The target was the carrier domain-containing protein from Methylobacterium variabile.

Target sequence: MTEDAVLAELGPLFEEIFGEPIALSPGLTAEDVEGWDSTRMIEIIVAVEAHFRITLTTREVDGLRSVGDLAAVIVRRSAGRLTGG

Starting nanobody, numbered sequentially rather than by an antibody scheme: QVQLVESGGGLVQAGDSLRLSCAASGRTDSIGAVAWFRQAPGKEREFVAAINWIYDTTYYADSVRGRFTISKDNAKNTVNLRMNSLKSEDTAIYYCAALPLGRGTSLKGASAYDYWGQGTQVTVSS

The two are predicted to dock like this:
């Protein structure tokens, strides 16, 4: 699964969480999105883990700087899950 | 600077289809999303549909979901709105708008869009 494909799937997840469709791009940060506080971050991580069937570590979550970083982590965790069988 | 030009409006009967086009030029690499808005006489401008310029994810107002389809032609830098099963309440001036890359605002909010076309009239007679 590519990062572009992950970002396309993140669109509906973010829409559900924020109640509005958000224009996602790889460089987008929480500071660029009104209302993206710690509560929304938790909701995003929970939704991502459920949708992609992965688990993110606290270190990975703390290291996220952008939506692109999130997509990259999702790709890595999804690939590890598939290859680990 | 992004320039947007709409085309394809006209007079049709209820139940007909129409296809609007929005040609983008200029700094198109700076576009994050393109949307269609519409405004009927005496009403506020309302969101119709949007497409993420990068990932082609699409969004629709509830009033048009299932009837209208937004799409992008990357070769021509054109966004199209195919409108099926038109109703008299779809009568409005339709505007194409572009939202700059890197903004995390709602795609439905007209104030988030910096670039606007001139509009094209769609009239649906009963």
């Amino acid at each position: 699964m590519t990062e572009d494909a992950v970002l396309a799937e993140l669109g509906p997840l973010f829409e559900e969480i924020f109640g509005e469709p958000i224009a996602l791009s790889p460089g987008l940060t929480a500071e660029d999105v009104e209302g993206w506080d710690s509560t929304r971050m938790i909701e995003i991580i929970v939704a991502v883990e459920a949708h992609f069937r992965i688990t993110l570590t606290t270190r990975e979550v703390d290291g996220l700087r952008s939506v692109g970083d999130l997509a990259a982590v999702i790709v890595r965790r999804s690939a590890g899950r598939l290859t680990g069988g | 600077q992004v320039q947007l030009v709409e085309s394809g409006g006209g007079l049709v009967q209820a139940g007909d289809s129409l296809r609007l086009s929005c040609a983008a030029s200029g700094r198109t690499d700076s576009i994050g999303a393109v949307a269609w808005f519409r405004q009927a006489p005496g009403k506020e401008r309302e969101f119709v549909a949007a497409i993420n310029w990068i990932y082609d994810t699409t969004y629709y107002a509830d009033s048009v979901r299932g009837r209208f389809t937004i799409s992008k032609d990357n070769a021509k830098n054109t966004v199209n709105l195919r409108m099926n099963s038109l109703k008299s309440e779809d009568t409005a001036i339709y505007y194409c708008a572009a939202l700059p890359l890197g903004r995390g605002t709602s795609l439905k909010g007209a104030s988030a869009y910096d670039y606007w076309g001139q509009g094209t009239q769609v009239t649906v007679s009963s």

All structures and binding changes described here were computed predictions, not laboratory measurements.

The first design made the replacement Leu107Lys in the binder's CDR3. Leu107 lay against target Pro21, Ile22 and Ala23 and shared a backbone hydrogen bond with Pro21. The replacement seemed to leave predicted affinity much lower, and the starting nanobody remained the baseline. No reliable binding mode emerged, probably because a charged, flexible lysine was a poor partner for three nonpolar residues.

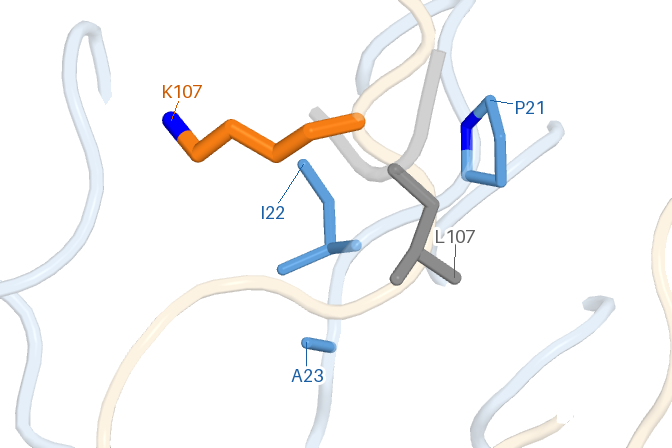
Leu107Lys superposed on the baseline pose near target Pro21, Ile22 and Ala23, with the old side chain gray, the new one orange and target residues blue. Dashes in these pictures mark polar contacts in a single prediction; some don't hold up in repeat predictions, and the text doesn't count them.

Next came Ile54Gln+Ser106Phe. In CDR2, Ile54 rested on target Ser25, while in CDR3, Ser106 touched and hydrogen-bonded to target Glu20. The computed verdict on binding was unfavorable. Gln54 found no lasting partner, and Phe106 met target Phe18, Glu20, Ile22 and Val33 without the hydrogen bond. The binder shifted, and its Tyr55 left target Pro26. The new nonpolar contacts apparently did not repay these losses, though neither replacement could be blamed alone.

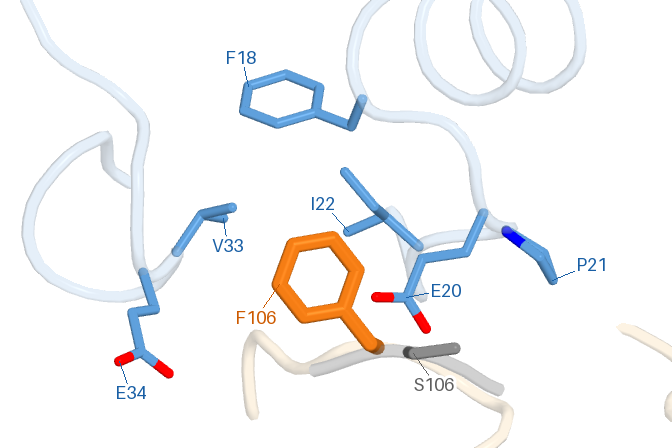
Ser106Phe with target Phe18, Glu20, Ile22 and Val33.

Thr57Val+Ser106Arg changed the same serine, the partner of target Glu20, along with a CDR2 threonine that only grazed target Ala8 and Pro12. The pair was expected to weaken binding greatly. The complex could not be modelled with confidence. Arginine might in principle have paired with the glutamate, so its bulk or the loss of either hydroxyl may have mattered more than charge.

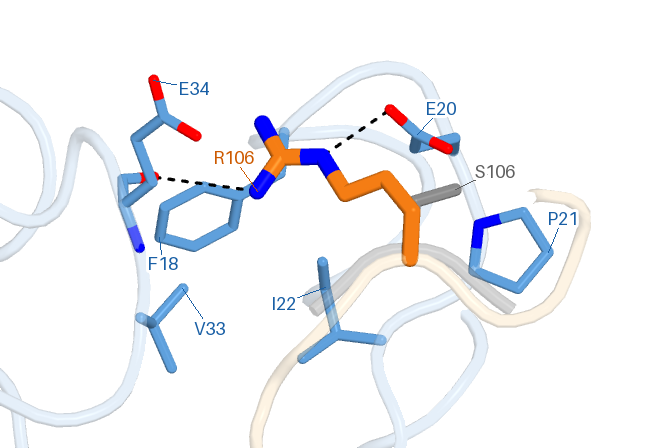
Ser106Arg among target Phe18, Glu20, Pro21, Ile22, Val33 and Glu34.

Tyr55Leu replaced a CDR2 ring that lay across Asp4, Leu7 and Ala8 of a target helix and Pro26 of a nearby loop. This design gave a large loss of predicted affinity. Its placement on the target was uncertain. Leucine preserved hydrophobicity, but a shorter, branched side chain presumably could not span the surface as a flat ring did.

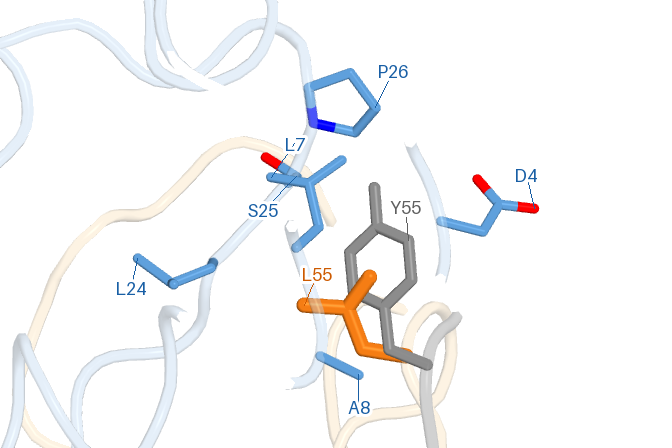
Tyr55Leu superposed on the baseline pose near target Asp4, Leu7, Ala8 and Pro26.

Lys108Glu reversed the charge of a CDR3 residue that leaned on target Pro21. Modelled affinity appeared to end up far lower. No dependable arrangement of the two proteins was found. The target carried Glu15 and Glu20 in this region, so repulsion between like charges was a plausible cause.

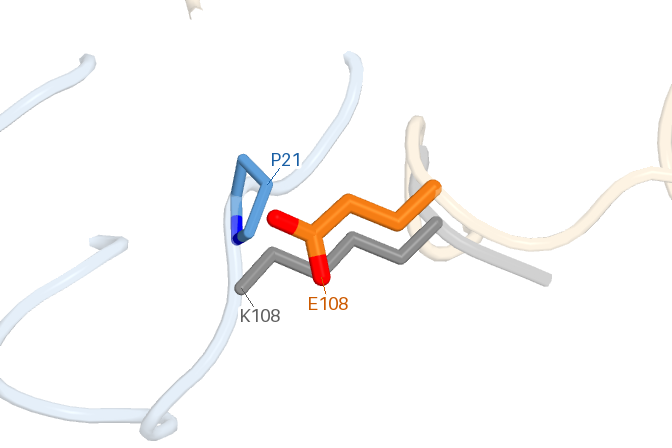
Lys108Glu beside target Pro21.

Thr57Ser+Thr105Asn altered two marginal residues: Thr57 brushed target Ala8 and Pro12, and Thr105 in CDR3 brushed target Pro21, Ile22 and Ala23. For this pair, the binding prediction was unfavorable. Asn105 formed a backbone hydrogen bond with target Ala23, which binder Leu99 also came to touch. However, Ser57 held no consistent contact, and binder Tyr59 parted from target Glu15. Loosening around CDR2 may have outweighed the gains, but the two effects were not separable.

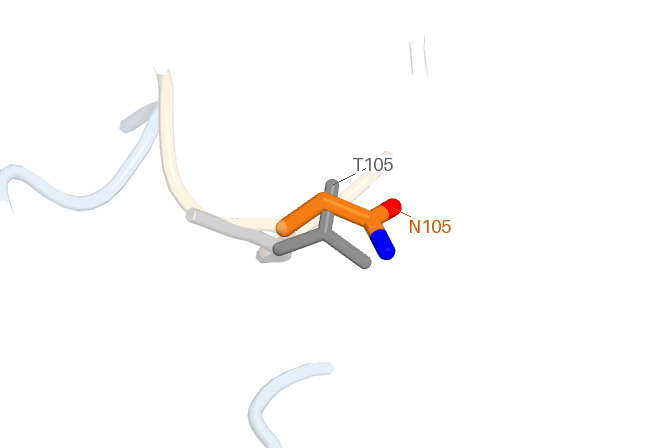
Thr105Asn, with no target residue close enough to be drawn.

Asn52Tyr enlarged a CDR2 residue that hydrogen-bonded to the backbone of target Leu24. The replacement was expected to weaken binding. Tyr52 bonded to the backbone of target Ile22 instead and, together with binder Leu99, touched target Ala23, while binder Ile54 lost target Ser25. The longer side chain seemed to have moved the anchor point at its neighbor's expense.

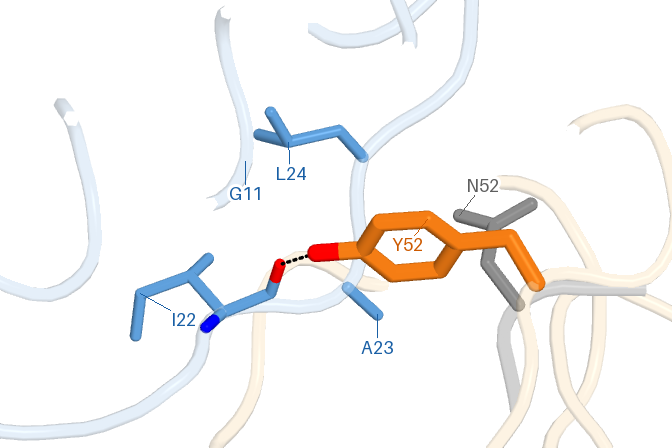
Asn52Tyr with target Gly11, Ile22, Ala23 and Leu24.

Asn52Leu exchanged that same link to target Leu24 for a nonpolar side chain of similar size. The result was a drop in predicted affinity. Leu52 rested on target Ala23 with no hydrogen bond, binder Ile54 again lost target Ser25, and binder Tyr55 lost target Ala8. Together, the two designs suggested that the asparagine's bond to Leu24 positioned the rest of CDR2.

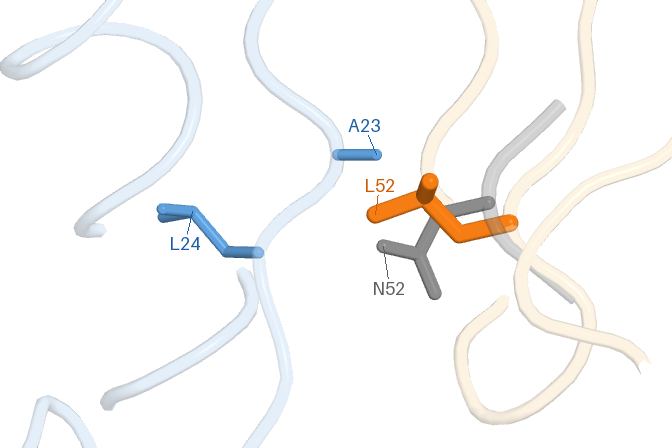
Asn52Leu beside target Ala23 and Leu24.

Leu99Gly removed a CDR3 side chain that had only slight contact with target Ala23. In the model, this appeared to leave affinity lower. Gly99 had no stable contact. Binder Thr57 and Leu101 gained target Pro12 and Ser25, respectively, but binder Ile54, Tyr55 and Leu107 lost target Ser25, Ala8 and Ile22 in turn. Such scattered changes suggested that the leucine supported the shape of the binding loops.

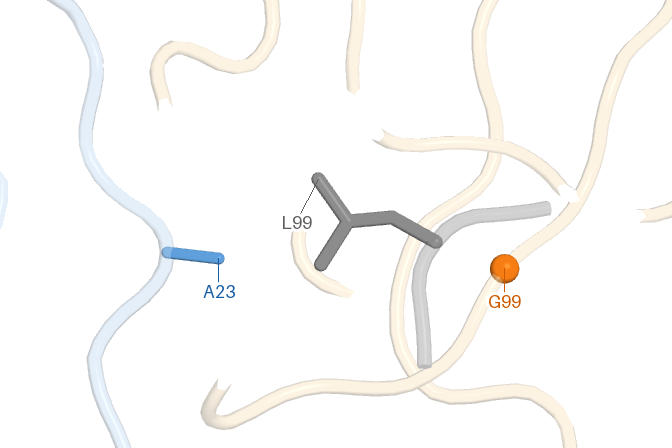
Leu99Gly near target Ala23.

Tyr55Phe took the hydroxyl off the ring that covered target Asp4, Leu7, Ala8 and Pro26. The computed verdict was favorable, and this design became the baseline. Phe55 gave up Asp4, kept the other partners and added target Leu24 and Ser25, while binder Leu99 settled against target Ala23. Without its polar tip, the ring probably fitted more snugly into the largely nonpolar patch between helix and loop.

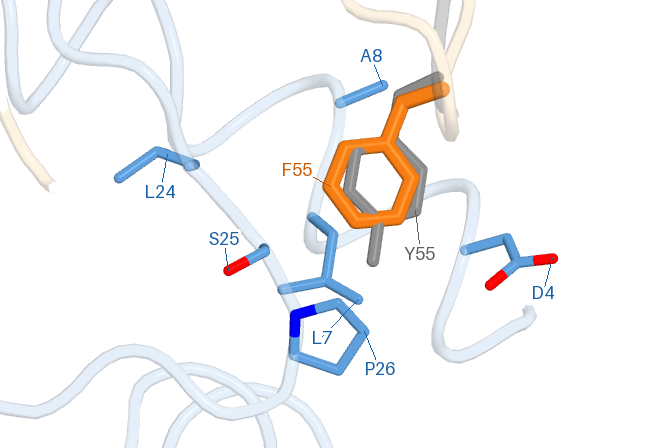
Tyr55Phe among target Asp4, Leu7, Ala8, Leu24, Ser25 and Pro26.

On this baseline, Leu99Glu put an acid in place of the leucine now lying against target Ala23. It was expected to weaken binding. The nanobody adopted a different pose, in which Glu99 formed a salt bridge with target Arg65. As with glycine, removing the leucine seemed to unsettle the original fit, and the new ion pair did not compensate.

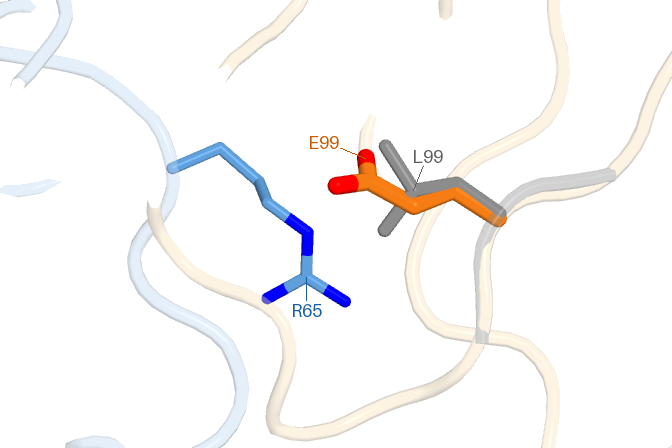
Leu99Glu with target Arg65, the old binder superposed on the new pose.

Arg103Trp+Gly104His placed rings at adjacent CDR3 positions. Arg103 had skimmed target Ala23, Leu28 and Asp32, and Gly104 had shared a backbone hydrogen bond with Asp32. The design showed a steep fall in predicted affinity. It yielded no trustworthy complex. Glycine may have allowed a close approach that histidine obstructed, although the tryptophan could equally have been responsible.

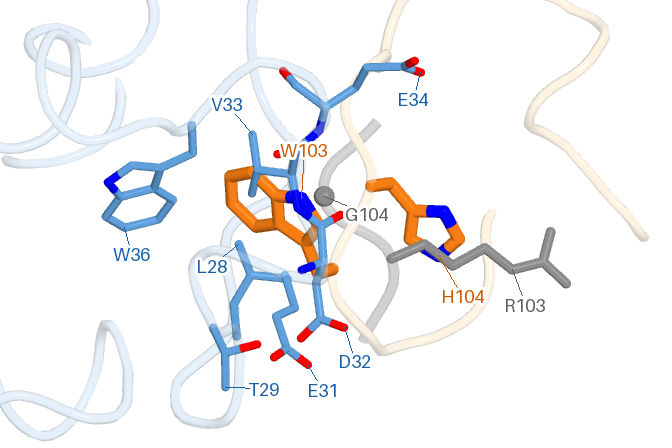
Arg103Trp+Gly104His superposed on the baseline pose near target Leu28, Glu31, Asp32, Val33 and Trp36.

Ser106Trp changed only the serine that hydrogen-bonded to target Glu20. It seemed to leave computed affinity much lower. The binder had no well-defined position on the target. This single replacement, in line with the paired designs containing phenylalanine or arginine, suggested that the site favored a small hydrogen-bonding residue over a bulky one.

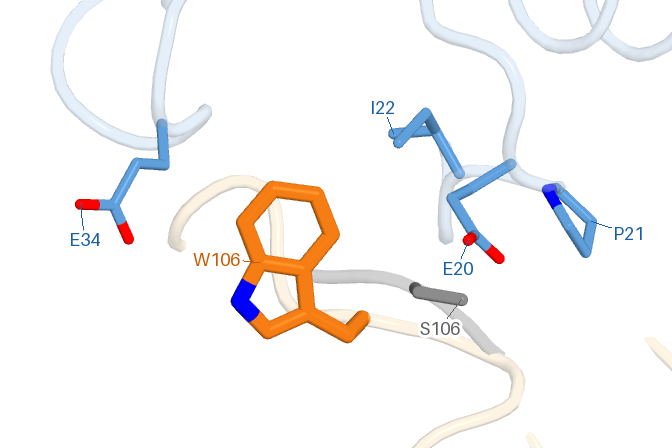
Ser106Trp superposed on the baseline pose near target Glu20, Pro21, Ile22 and Glu34.

Phe55Asn substituted a small amide for the ring touching target Leu7, Ala8, Leu24, Ser25 and Pro26. Here the binding prediction was strongly unfavorable. Asn55 retained only Ala8. Binder Ile54 lost target Ser25, and target Ala23 lost both its contact with binder Leu99 and a backbone hydrogen bond that binder Thr105 made in the baseline. Like the leucine result, this pointed to a need for an aromatic ring, which apparently steadied both binder loops.

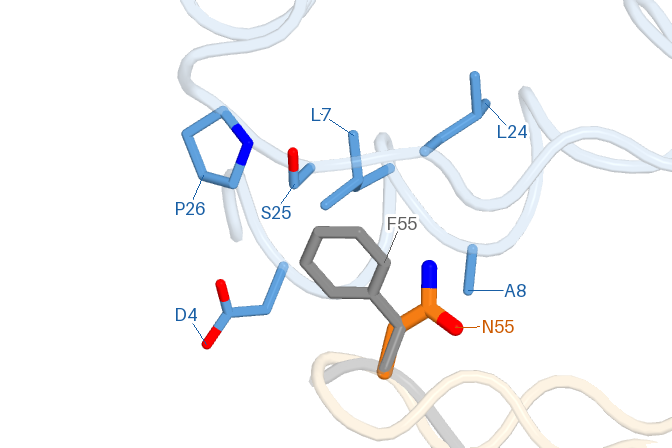
Phe55Asn among target Leu7, Ala8, Leu24, Ser25 and Pro26.

Lys108Arg exchanged one basic residue for another at the position resting on target Pro21. The replacement was expected to improve binding, and it joined Phe55 in the baseline. Arg108 kept the proline contact and formed salt bridges with target Glu15 and Glu20. Its broad guanidinium group could probably bridge both acids where lysine had not, an explanation that also fitted the predicted loss with glutamate.

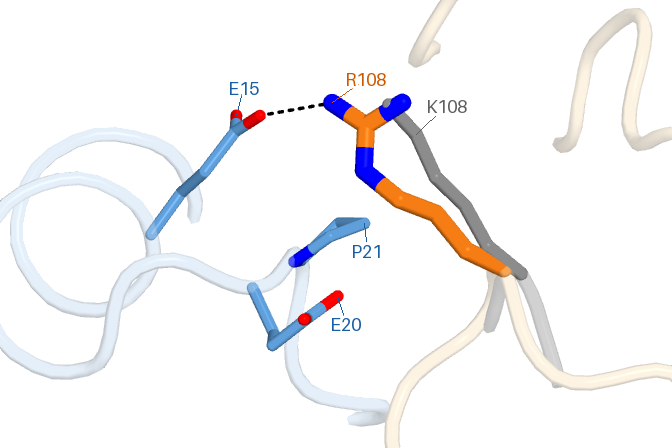
Lys108Arg with target Glu15, Glu20 and Pro21.

Pro100Leu+Gly109Pro changed two CDR3 residues, neither of which had a persistent contact with the target. The design brought a gain in predicted affinity, and both replacements were kept. Neither new residue engaged the target consistently, and binder Leu99 lost its contact with target Ala23, so the contacts did not explain the gain. Removing one proline and adding another may have favored the bound shape of the loop, but neither replacement was tried alone.

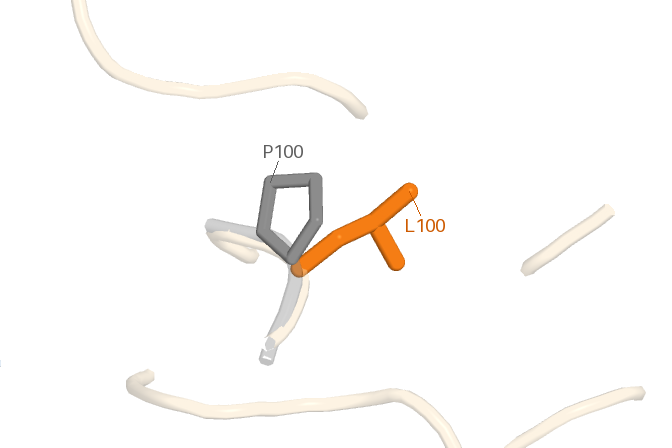
Pro100Leu, with no target residue close enough to be drawn.

The best design overall carried Tyr55Phe+Pro100Leu+Lys108Arg+Gly109Pro. It was predicted to bind far better than the starting nanobody, through a confidently modelled interface.

Final sequence: QVQLVESGGGLVQAGDSLRLSCAASGRTDSIGAVAWFRQAPGKEREFVAAINWIFDTTYYADSVRGRFTISKDNAKNTVNLRMNSLKSEDTAIYYCAALLLGRGTSLRPASAYDYWGQGTQVTVSS

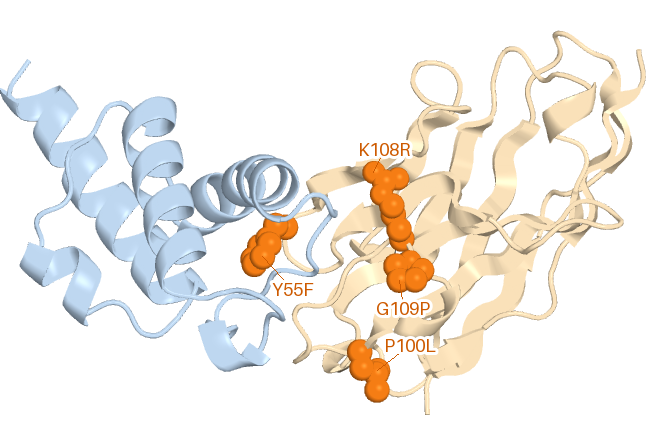
The whole final complex, with the target pale blue, the binder pale orange and the side chains that differ from the start as orange spheres.

The predictions favored a binder that gripped the target loop from Glu20 to Pro26 and the helix beside it. In CDR2, they preferred a nonpolar aromatic ring at position 55, covering target Leu7, Ala8 and Leu24 to Pro26, and a compact amide at 52, bonded to the backbone of target Leu24. Binder Ile54 and Tyr59 added contacts with target Ser25 and with target Glu15 and Pro21, respectively, and binder Thr57 bonded to the backbone of target Ala8.

In CDR3, they favored a small hydrogen-bonding residue at 106 for target Glu20, leucine at 107 against target Pro21 to Ala23, and arginine at 108 for target Glu15 and Glu20. The backbones of binder Gly104, Thr105 and Leu107 bonded to those of target Asp32, Ala23 and Pro21. Leucine at 99 and the pair of Leu100 and Pro109 were also preferred, perhaps for loop shape.

The models disfavored losing the ring at 55, tyrosine or leucine at 52, glycine or an acid at 99, rings at both 103 and 104, bulk at 106, lysine at 107 and an acid at 108. New contacts tended to bring no predicted benefit when they displaced established ones.